# Fitting a nanobody to structural protein P5

The site on structural protein P5 from Photobacterium posed a mixed chemical problem. Its helices and loops placed aromatic and aliphatic side chains among charged and polar ones, so a binder had to cover nonpolar surface while compensating any polar group that it took away from water.

Target sequence: MNKNDAPRGIRNNNPLNIEFSTRNNWRGQVGSDGRFCIFQDDKFGFRAAARVLRSYQKRGINTIQSIVHTFAPSHENDSDHYANMVAKWSGYDKNKMLDVRNDDVAAKVIKAMARMEVGHKYTIGEVMEGVKLA

Starting nanobody (VHH): EVQLQASGGGLVQAGGSLRLSCAASRSISEFRFMGWYRQAPGKQRELVASILGSGSINYPDSVKGRFAISRDNAENTVYLQMNSLKPEDTAVYYCNTLDGTDLEFWGQGTQVTVSS

Predicted structure:
């Protein structure tokens, strides 16, 4: 155990486990753990997630199904489960076309995705603090 | 870091076909998005074909049934097969990708001209 028992995304203030790249300098990014970004505060992790989802929307990736399969590509059954849980927890149908430029829509989806990523149920207010910065 | 080289454009008569290629300077196996955009004079750039890392493929209605996107991971290349070409398909075509860290890359444009 290299620190405490908290999930990696909680320890990194990176509730969506945004991957690190030397070509990316996210607002509030203070480092990486070798694979994932470390943020100064988790609101900056939520901000980064909102920016990612909006980039996806510009490319027509705007349903929970397509967002999840792009964001967390893995074995098809695992990504299907992830998308199903995000749909359940966000209250949006998995195949509904979403407008994530709307802060409320983005926050609901991101809140559900963060729950899948780190197992913690953030409040909509906590997520919105980051989404409004995007 | 990722360089995209688009090629295969040219002049073709209406009803003809062209195949565009977008060769990447590194492996495309972990790319999250691979797509083709076009821009005609006086118009905004528009998406005409995409393939996601999952393999999911999408086309707008204007080209559906005529255009086919594919990828060859061994060649690090994304293709756009364009059939039944029309004069309104005349545009500069660009490839665009998101890599495994959601970084965006654009290729140079390749001109497609469809004469009547």
């Amino acid at each position: 155990m290299n620190k405490n028992d908290a999930p990696r995304g909680i320890r990194n203030n990176n509730p969506l486990n945004i991957e690190f790249s030397t070509r990316n300098n996210w607002r509030g990014q203070v480092g990486s753990d070798g694979r994932f970004c470390i943020f100064q505060d988790d609101k900056f992790g939520f901000r980064a997630a909102a920016r990612v989802l909006r980039s996806y929307q510009k490319r027509g990736i705007n349903t929970i199904q397509s967002i999840v399969h792009t964001f967390a590509p893995s074995h098809e059954n695992d990504s299907d489960h992830y998308a199903n849980m995000v749909a359940k927890w966000s209250g949006y149908d998995k195949n509904k076309m979403l407008d994530v430029r709307n802060d409320d829509v983005a926050a609901k989806v991101i809140k559900a995705m963060a729950r899948m990523e780190v197992g913690h149920k953030y409040t909509i207010g906590e997520v919105m603090e980051g989404v409004k910065l995007a | 870091e990722v360089q995209l080289q688009a090629s295969g454009g040219g002049l073709v008569q209406a009803g003809g076909s062209l195949r565009l290629s977008c060769a990447a300077s590194r492996s495309i196996s972990e790319f999250r998005f691979m797509g083709w955009y076009r821009q005609a004079p006086g118009k905004q750039r528009e998406l005409v074909a995409s393939i996601l890392g999952s393999g999911s493929i999408n086309y707008p209605d204007s080209v559906k049934g005529r255009f086919a996107i594919s990828r060859d991971n061994a060649e690090n290349t994304v293709y756009l097969q364009m059939n039944s070409l029309k004069p309104e398909d005349t545009a500069v075509y660009y490839c665009n990708t998101l890599d495994g860290t959601d970084l965006e890359f654009w290729g140079q444009g390749t001109q497609v001209t469809v004469s009547s």

Residues are numbered sequentially along each chain, without an antibody numbering scheme. All structures and outcomes here were predicted by computer, and none was measured in a laboratory.

The nanobody initially used all three binding loops. CDR1 reached target Glu19, Arg59, Ile61, Thr70 and Phe71, CDR2 touched target Ile61, and CDR3 met target Ser21, Arg23, Asn24, Tyr56 and Arg59. Each round mutated the running best and was compared with it.

## 1. Alanine in place of Thr101, histidine in place of Asp102

In CDR3, Thr101 rested against target Ser21, while Asp102 touched and hydrogen-bonded to target Tyr56. Predicted affinity was much higher, and the pair was carried forward. Both new residues kept those contacts, and His102 also reached target Val52 and Phe71. A ring that can remain neutral probably suited this nonpolar patch better than a carboxylate, although neither mutation was tested alone.

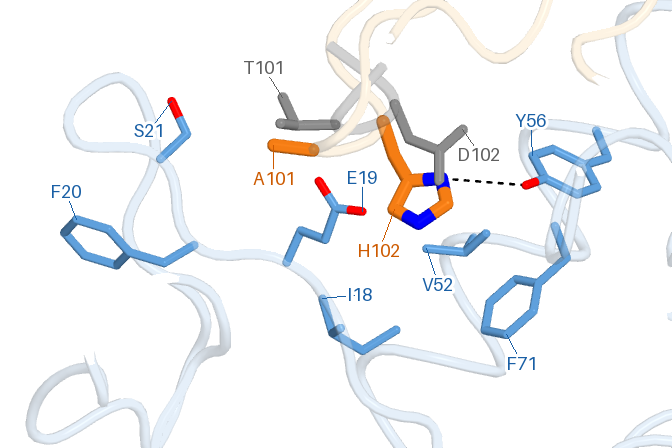
Alanine in place of Thr101 and histidine in place of Asp102 (old side chains gray, new orange), with target Ser21, Val52, Tyr56 and Phe71 in blue. The close-ups each come from a single predicted structure, whose polar contacts are dashed; the text goes by what most predictions agree on, which may be fewer bonds.

## 2. Leucine in place of Phe33, aspartate in place of Gly100

Phe33 of CDR1 lay against target Arg59 and Ile61, and Gly100 of CDR3 grazed target Glu19. The variant scored far below the running best and was dropped. It could not be placed confidently on the target, so its contacts were unknown. Repulsion between Asp100 and target Glu19 was one possible cause, but the leucine could also have contributed.

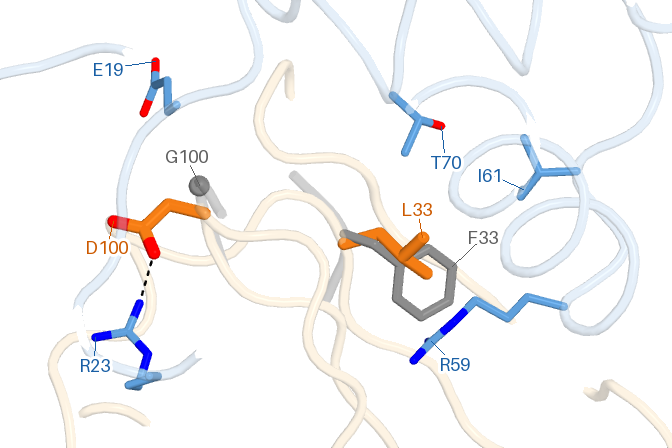
Leucine in place of Phe33 and aspartate in place of Gly100, with target Glu19, Arg59 and Ile61.

## 3. Isoleucine in place of Leu52, arginine in place of Gly53

In CDR2, Leu52 now contacted target Ser66 and His69, while Gly53 only brushed target His69 and Pro73. The modelled interface improved, and both mutations joined the running best. Ile52 lay against target Ile61 and His69, and Arg53 hydrogen-bonded to the backbone of target Phe71, though binder Ser54 lost its hydrogen bond to target His69. Either the reshaped packing or the new bond might have explained the gain.

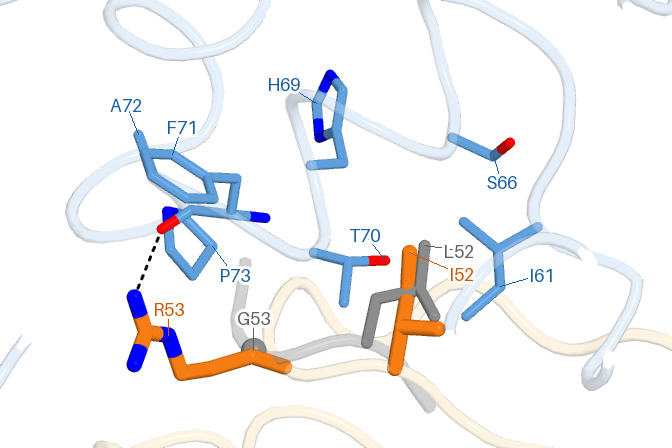
Isoleucine in place of Leu52 and arginine in place of Gly53, with target Ile61, His69, Phe71 and Pro73.

## 4. Valine in place of Phe33

The CDR1 phenyl ring covered target Arg59 and Ile61. With valine, the design scored above the running best and replaced it. Val33 kept both partners, while binder Leu47 reached target Arg59, binder Ser50 hydrogen-bonded to that arginine's backbone, and binder Ile52 gained target Thr70. The smaller side chain probably let its neighbours settle closer, outweighing the loss of binder Arg53's hydrogen bond.

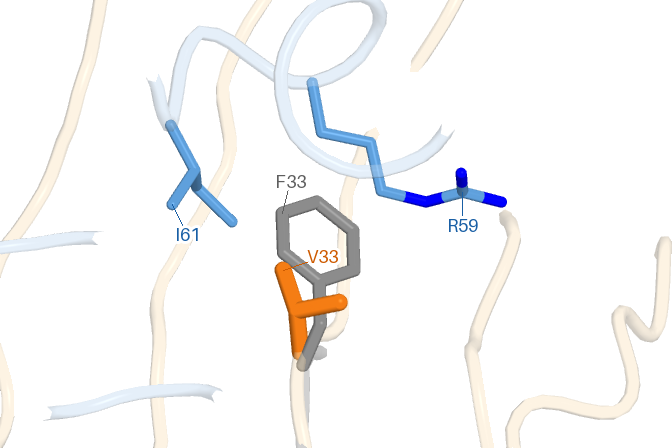
Valine in place of Phe33, with target Arg59 and Ile61.

## 5. Glutamine in place of Glu104

Glu104 of CDR3 formed a salt bridge with target Arg59. Predicted affinity was far lower with glutamine, so glutamate stayed. Gln104 still hydrogen-bonded to the arginine, but binder Asn58 lost its bond to the backbone of target Gly60. Because glutamine nearly matches glutamate in shape, the missing negative charge was the likely cause.

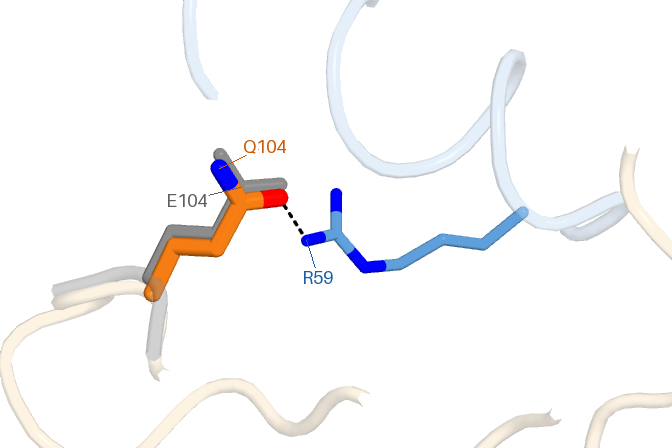
Glutamine in place of Glu104, with target Arg59.

## 6. Glutamine in place of Leu98

Leu98 of CDR3 sat against target Tyr56 and Arg59. The modelled interface deteriorated sharply, and the mutation was discarded. No reliable arrangement of the complex emerged. A tyrosine ring and an arginine's carbon chain both offer nonpolar surface, where an amide may have shed water without finding replacement hydrogen bonds.

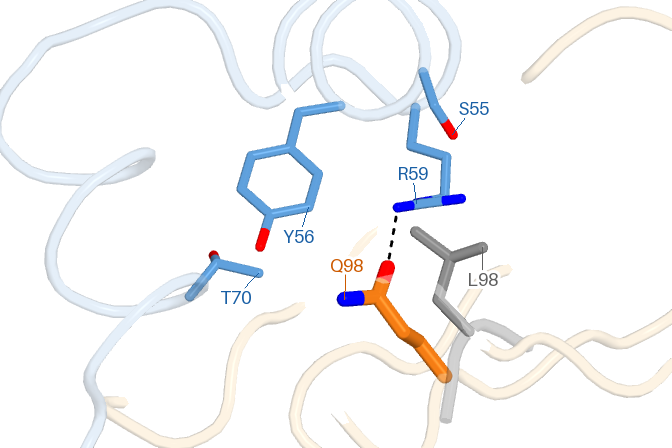
Glutamine in place of Leu98, with target Ser55, Tyr56, Arg59 and Thr70.

## 7. Glutamate in place of Arg32, lysine in place of Arg53

Arg32 of CDR1 formed a salt bridge with target Glu19 and hydrogen-bonded to the backbone of target Thr70 and Phe71. Binder Arg53 leaned on target Pro73. The pair was expected to reduce affinity and was not kept. Lys53 retained the proline contact, but Glu32 lost the original bonds and hydrogen-bonded to target Tyr56, which binder His102 no longer touched. The charge reversal therefore seemed the likelier cause.

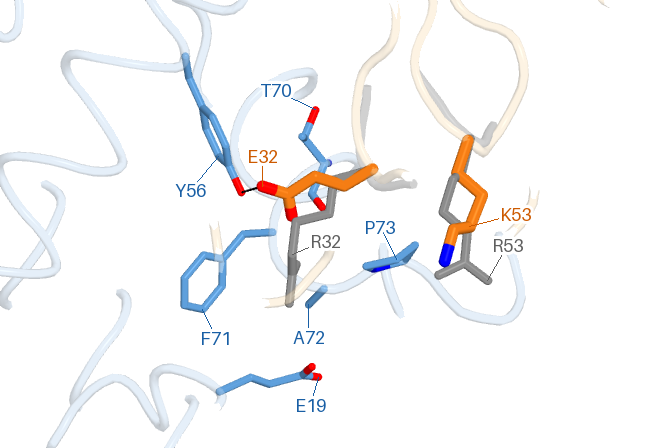
Glutamate in place of Arg32 and lysine in place of Arg53, with target Glu19, Tyr56, Thr70 and Pro73.

## 8. Glutamate in place of Ser50, isoleucine in place of Leu103

Ser50 of CDR2 hydrogen-bonded to the backbone of target Arg59, and Leu103 of CDR3 lay on target Arg23 and Asn24. This design scored far below the running best, which stood. The prediction gave no trustworthy contacts. Glutamate may have been too long for serine's space and could not donate a hydrogen bond as a hydroxyl does, but its effect was not separated from the isoleucine's.

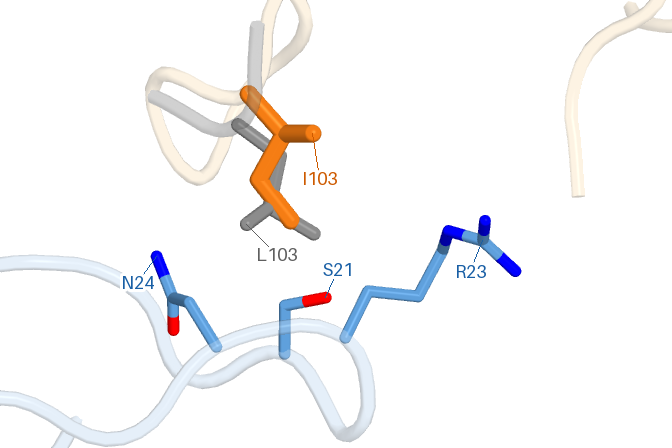
Isoleucine in place of Leu103, with target Ser21, Arg23 and Asn24.

## 9. Phenylalanine in place of Leu103

The leucine against target Arg23 and Asn24 was now mutated alone. Predicted affinity was lower, and leucine was retained. Phe103 lay instead on target Glu19, Phe20 and Ser21, while binder Ile52 lost target His69 and Thr70. Accommodating the ring apparently shifted the nanobody at the expense of CDR2 packing.

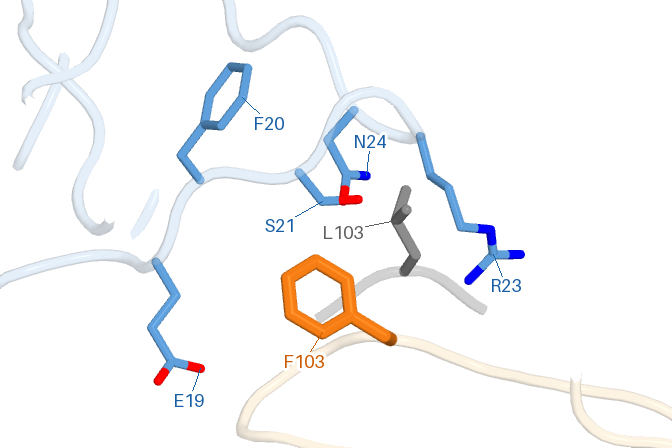
Phenylalanine in place of Leu103, with target Glu19, Phe20, Ser21, Arg23 and Asn24.

## 10. Histidine in place of Ile52

Binder Ile52 nestled among target Ile61, His69 and Thr70. Histidine was expected to reduce affinity greatly and was rejected. The position of the nanobody became uncertain, leaving no contacts to interpret. A flat, polar ring was plausibly a poor substitute for a branched hydrocarbon here.

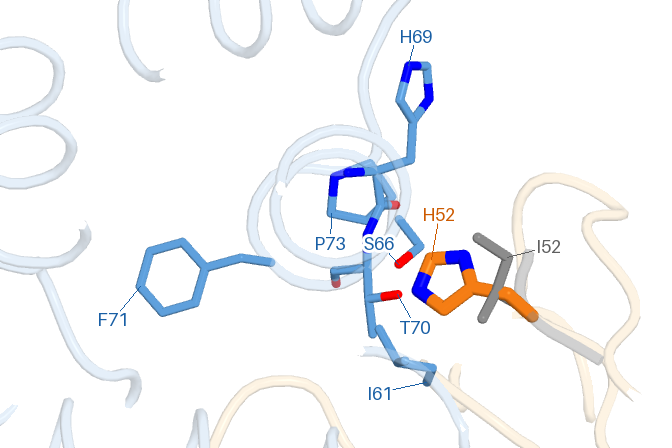
Histidine in place of Ile52, overlaid on the earlier design's pose, with target Ile61, His69 and Thr70.

## 11. Alanine in place of Ser54, phenylalanine in place of Leu103

Ser54 of CDR2 scarcely reached target His69, while binder Leu103 contacted target Arg23 and Asn24. The modelled interface deteriorated, so neither mutation was adopted. Ala54 settled against the histidine, and Phe103 touched target Glu19, Phe20, Ser21 and Asn24. Binder Ile52 again lost target His69 and Thr70, and binder Val33 lost target Arg59. The resemblance to round 9 suggested a cost from phenylalanine that alanine did not repay.

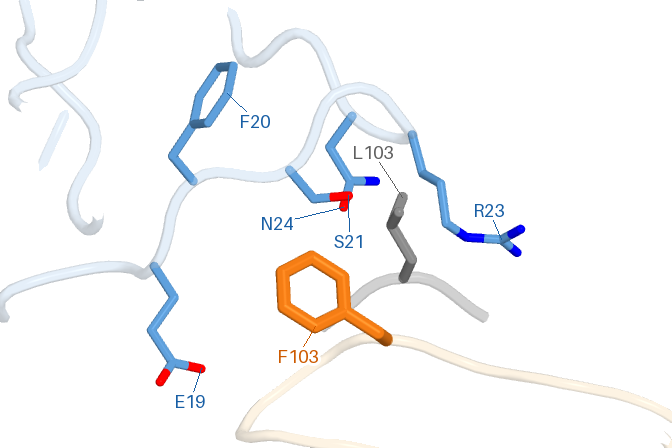
Phenylalanine in place of Leu103, with target Glu19, Phe20, Ser21 and Asn24.

## 12. Leucine in place of Arg53, tryptophan in place of Asn96

Binder Arg53 touched target Pro73, and Asn96 of CDR3 hydrogen-bonded to target Arg59. Predicted affinity was much lower, and the pair was set aside. Leu53 preserved the proline contact. Trp96 pressed against target Arg59, which lost contact with binder Leu98 but gained a hydrogen bond from binder Tyr37. The bulky indole probably disrupted the fit around the arginine, though it was not tested alone.

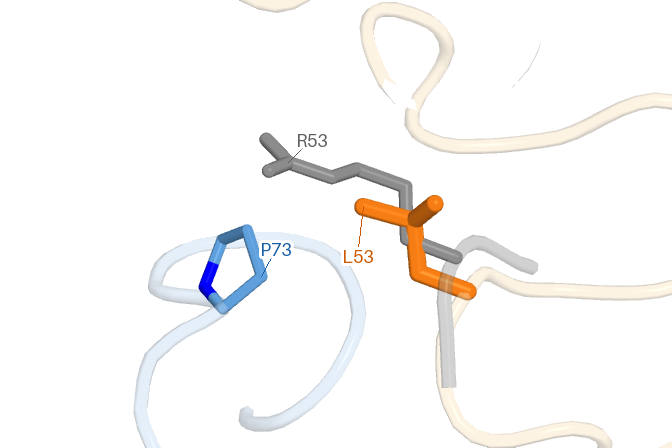
Leucine in place of Arg53, with target Pro73.

## 13. Phenylalanine in place of Leu98, asparagine in place of Leu103

In CDR3, Leu98 met target Tyr56 and Arg59, and Leu103 met target Arg23 and Asn24. The variant scored far below the running best and went no further. Phe98 added target Thr70, and Asn103 hydrogen-bonded to target Ser21 and Asn24. However, binder Val33, Ile52 and Asn58 lost interactions with target Arg59, Thr70 and Gly60, respectively. Crowding by the ring or the cost of dehydrating the amide might have outweighed the gains.

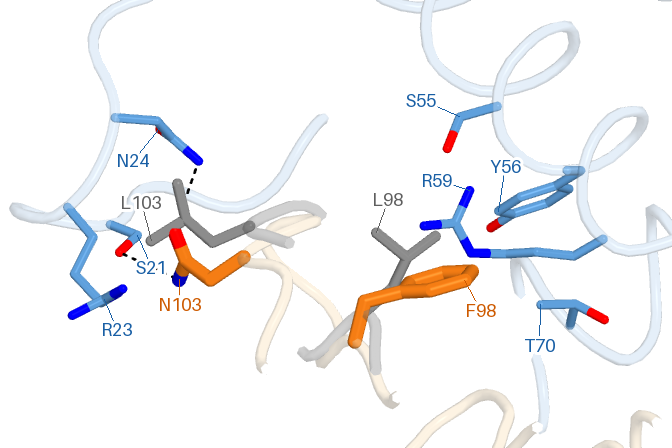
Phenylalanine in place of Leu98 and asparagine in place of Leu103, with target Ser21, Asn24, Tyr56, Arg59 and Thr70.

## 14. Tryptophan in place of Phe105

Phe105 of CDR3 made only glancing contact with target Arg23. Predicted affinity was essentially unchanged, and the running best kept phenylalanine. Trp105 rested more fully against the arginine, but extra contact at this apparently peripheral spot seemed to be worth little.

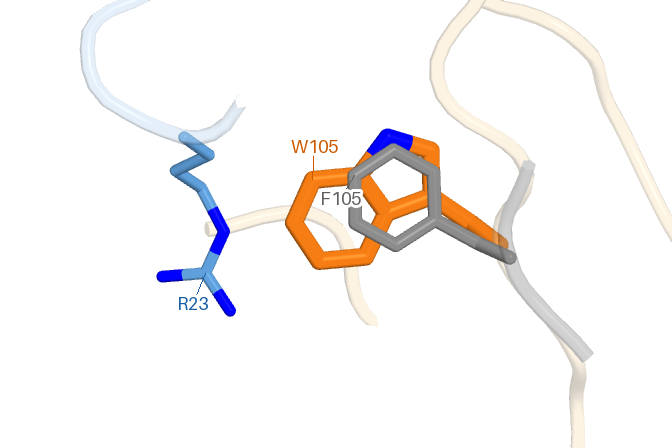
Tryptophan in place of Phe105, with target Arg23.

## 15. Tyrosine in place of Val33, valine in place of Leu103

Binder Val33 touched target Arg59 and Ile61, while binder Leu103 spanned target Arg23 and Asn24. Together the mutations lowered predicted affinity and were dropped. Tyr33 kept both partners, whereas Val103 kept only target Arg23. Binder Leu47 and Ser50 lost the interactions with target Arg59 gained in round 4, suggesting that a ring at position 33 again held them away.

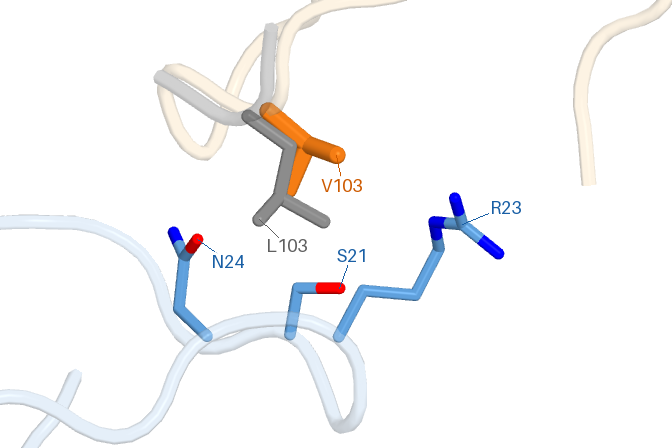
Valine in place of Leu103, with target Ser21, Arg23 and Asn24.

## 16. Tryptophan in place of Leu103, aspartate in place of Phe105

Binder Leu103 lay across target Arg23 and Asn24, with binder Phe105 just skimming the arginine. The design scored below the running best and was not retained. Asp105 formed a salt bridge with target Arg23, and Trp103 touched target Glu19, Ser21 and Arg23. Binder Val33 and Ile52 lost the same contacts as in round 11, pointing to aromatic bulk at position 103, although the aspartate's share was unknown.

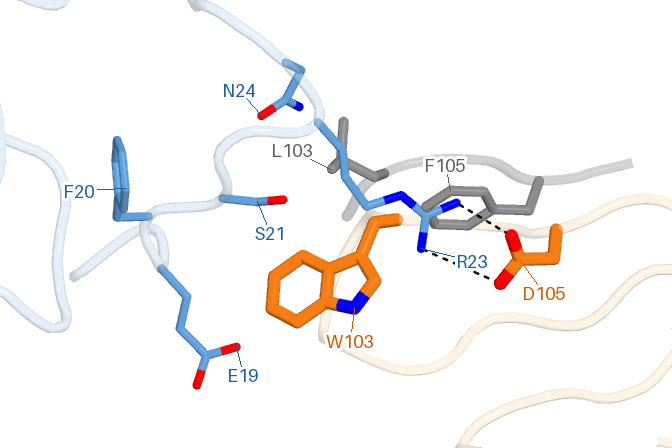
Tryptophan in place of Leu103 and aspartate in place of Phe105, with target Glu19, Ser21 and Arg23.

## 17. Leucine in place of Gly100, valine in place of Leu103

In CDR3, Gly100 lay just within reach of target Glu19, and Leu103 contacted target Arg23 and Asn24. The variant scored about level with the running best and did not replace it. Leu100 still hardly met the glutamate, Val103 kept only target Arg23, and binder Phe105 closed against that arginine. Unless the mutations offset each other, packing on target Asn24 seemed dispensable, which also implicated the tyrosine in round 15.

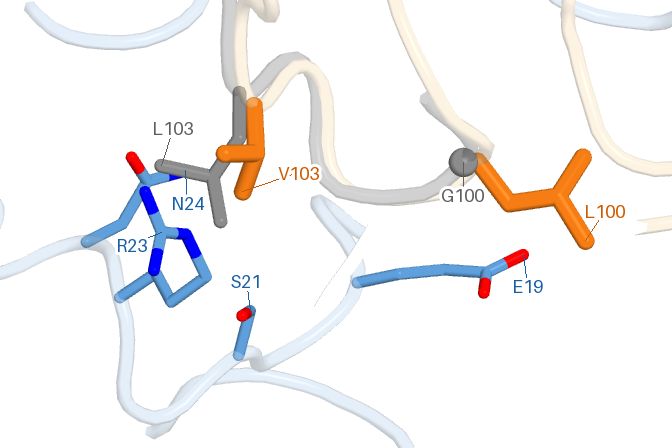
Leucine in place of Gly100 and valine in place of Leu103, with target Glu19, Arg23 and Asn24.

## What the target wanted from a binder

The overall best was the design from round 4, carrying Val33, Ile52, Arg53, Ala101 and His102. It scored far above the starting nanobody, and its interface was predicted with confidence.

Final sequence: EVQLQASGGGLVQAGGSLRLSCAASRSISEFRVMGWYRQAPGKQRELVASIIRSGSINYPDSVKGRFAISRDNAENTVYLQMNSLKPEDTAVYYCNTLDGAHLEFWGQGTQVTVSS

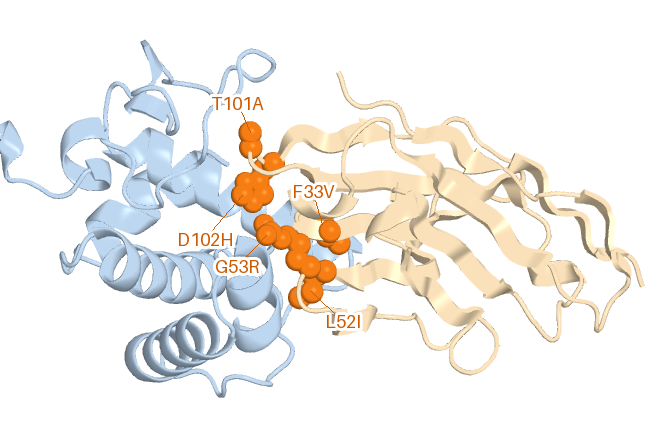
The whole final complex, with the target pale blue, the binder pale orange and side chains that differ from the start as orange spheres.

The predictions favored a binder that surrounded target Arg59. Single mutations supported a negative charge at binder position 104, nonpolar leucine at 98 and compact valine at 33. Binder Ser50 and Asn96 added hydrogen bonds, though the case for small polar residues there rested on paired mutations.

Elsewhere, the predictions favored a branched hydrocarbon at binder position 52, against target Ile61, His69 and Thr70. Paired mutations also supported arginine at 32, opposite target Glu19, and histidine at 102, against target Val52, Tyr56 and Phe71. Binder position 103 was best served by a modest aliphatic side chain such as leucine.

The changes to avoid, by these predictions, were neutralizing binder Glu104, putting polar groups at 52 or 98, and placing aromatic rings at 33 or 103 and probably at 96. Larger side chains often gained local contacts while costing others across the interface, so each had to be judged by the fit of the whole nanobody.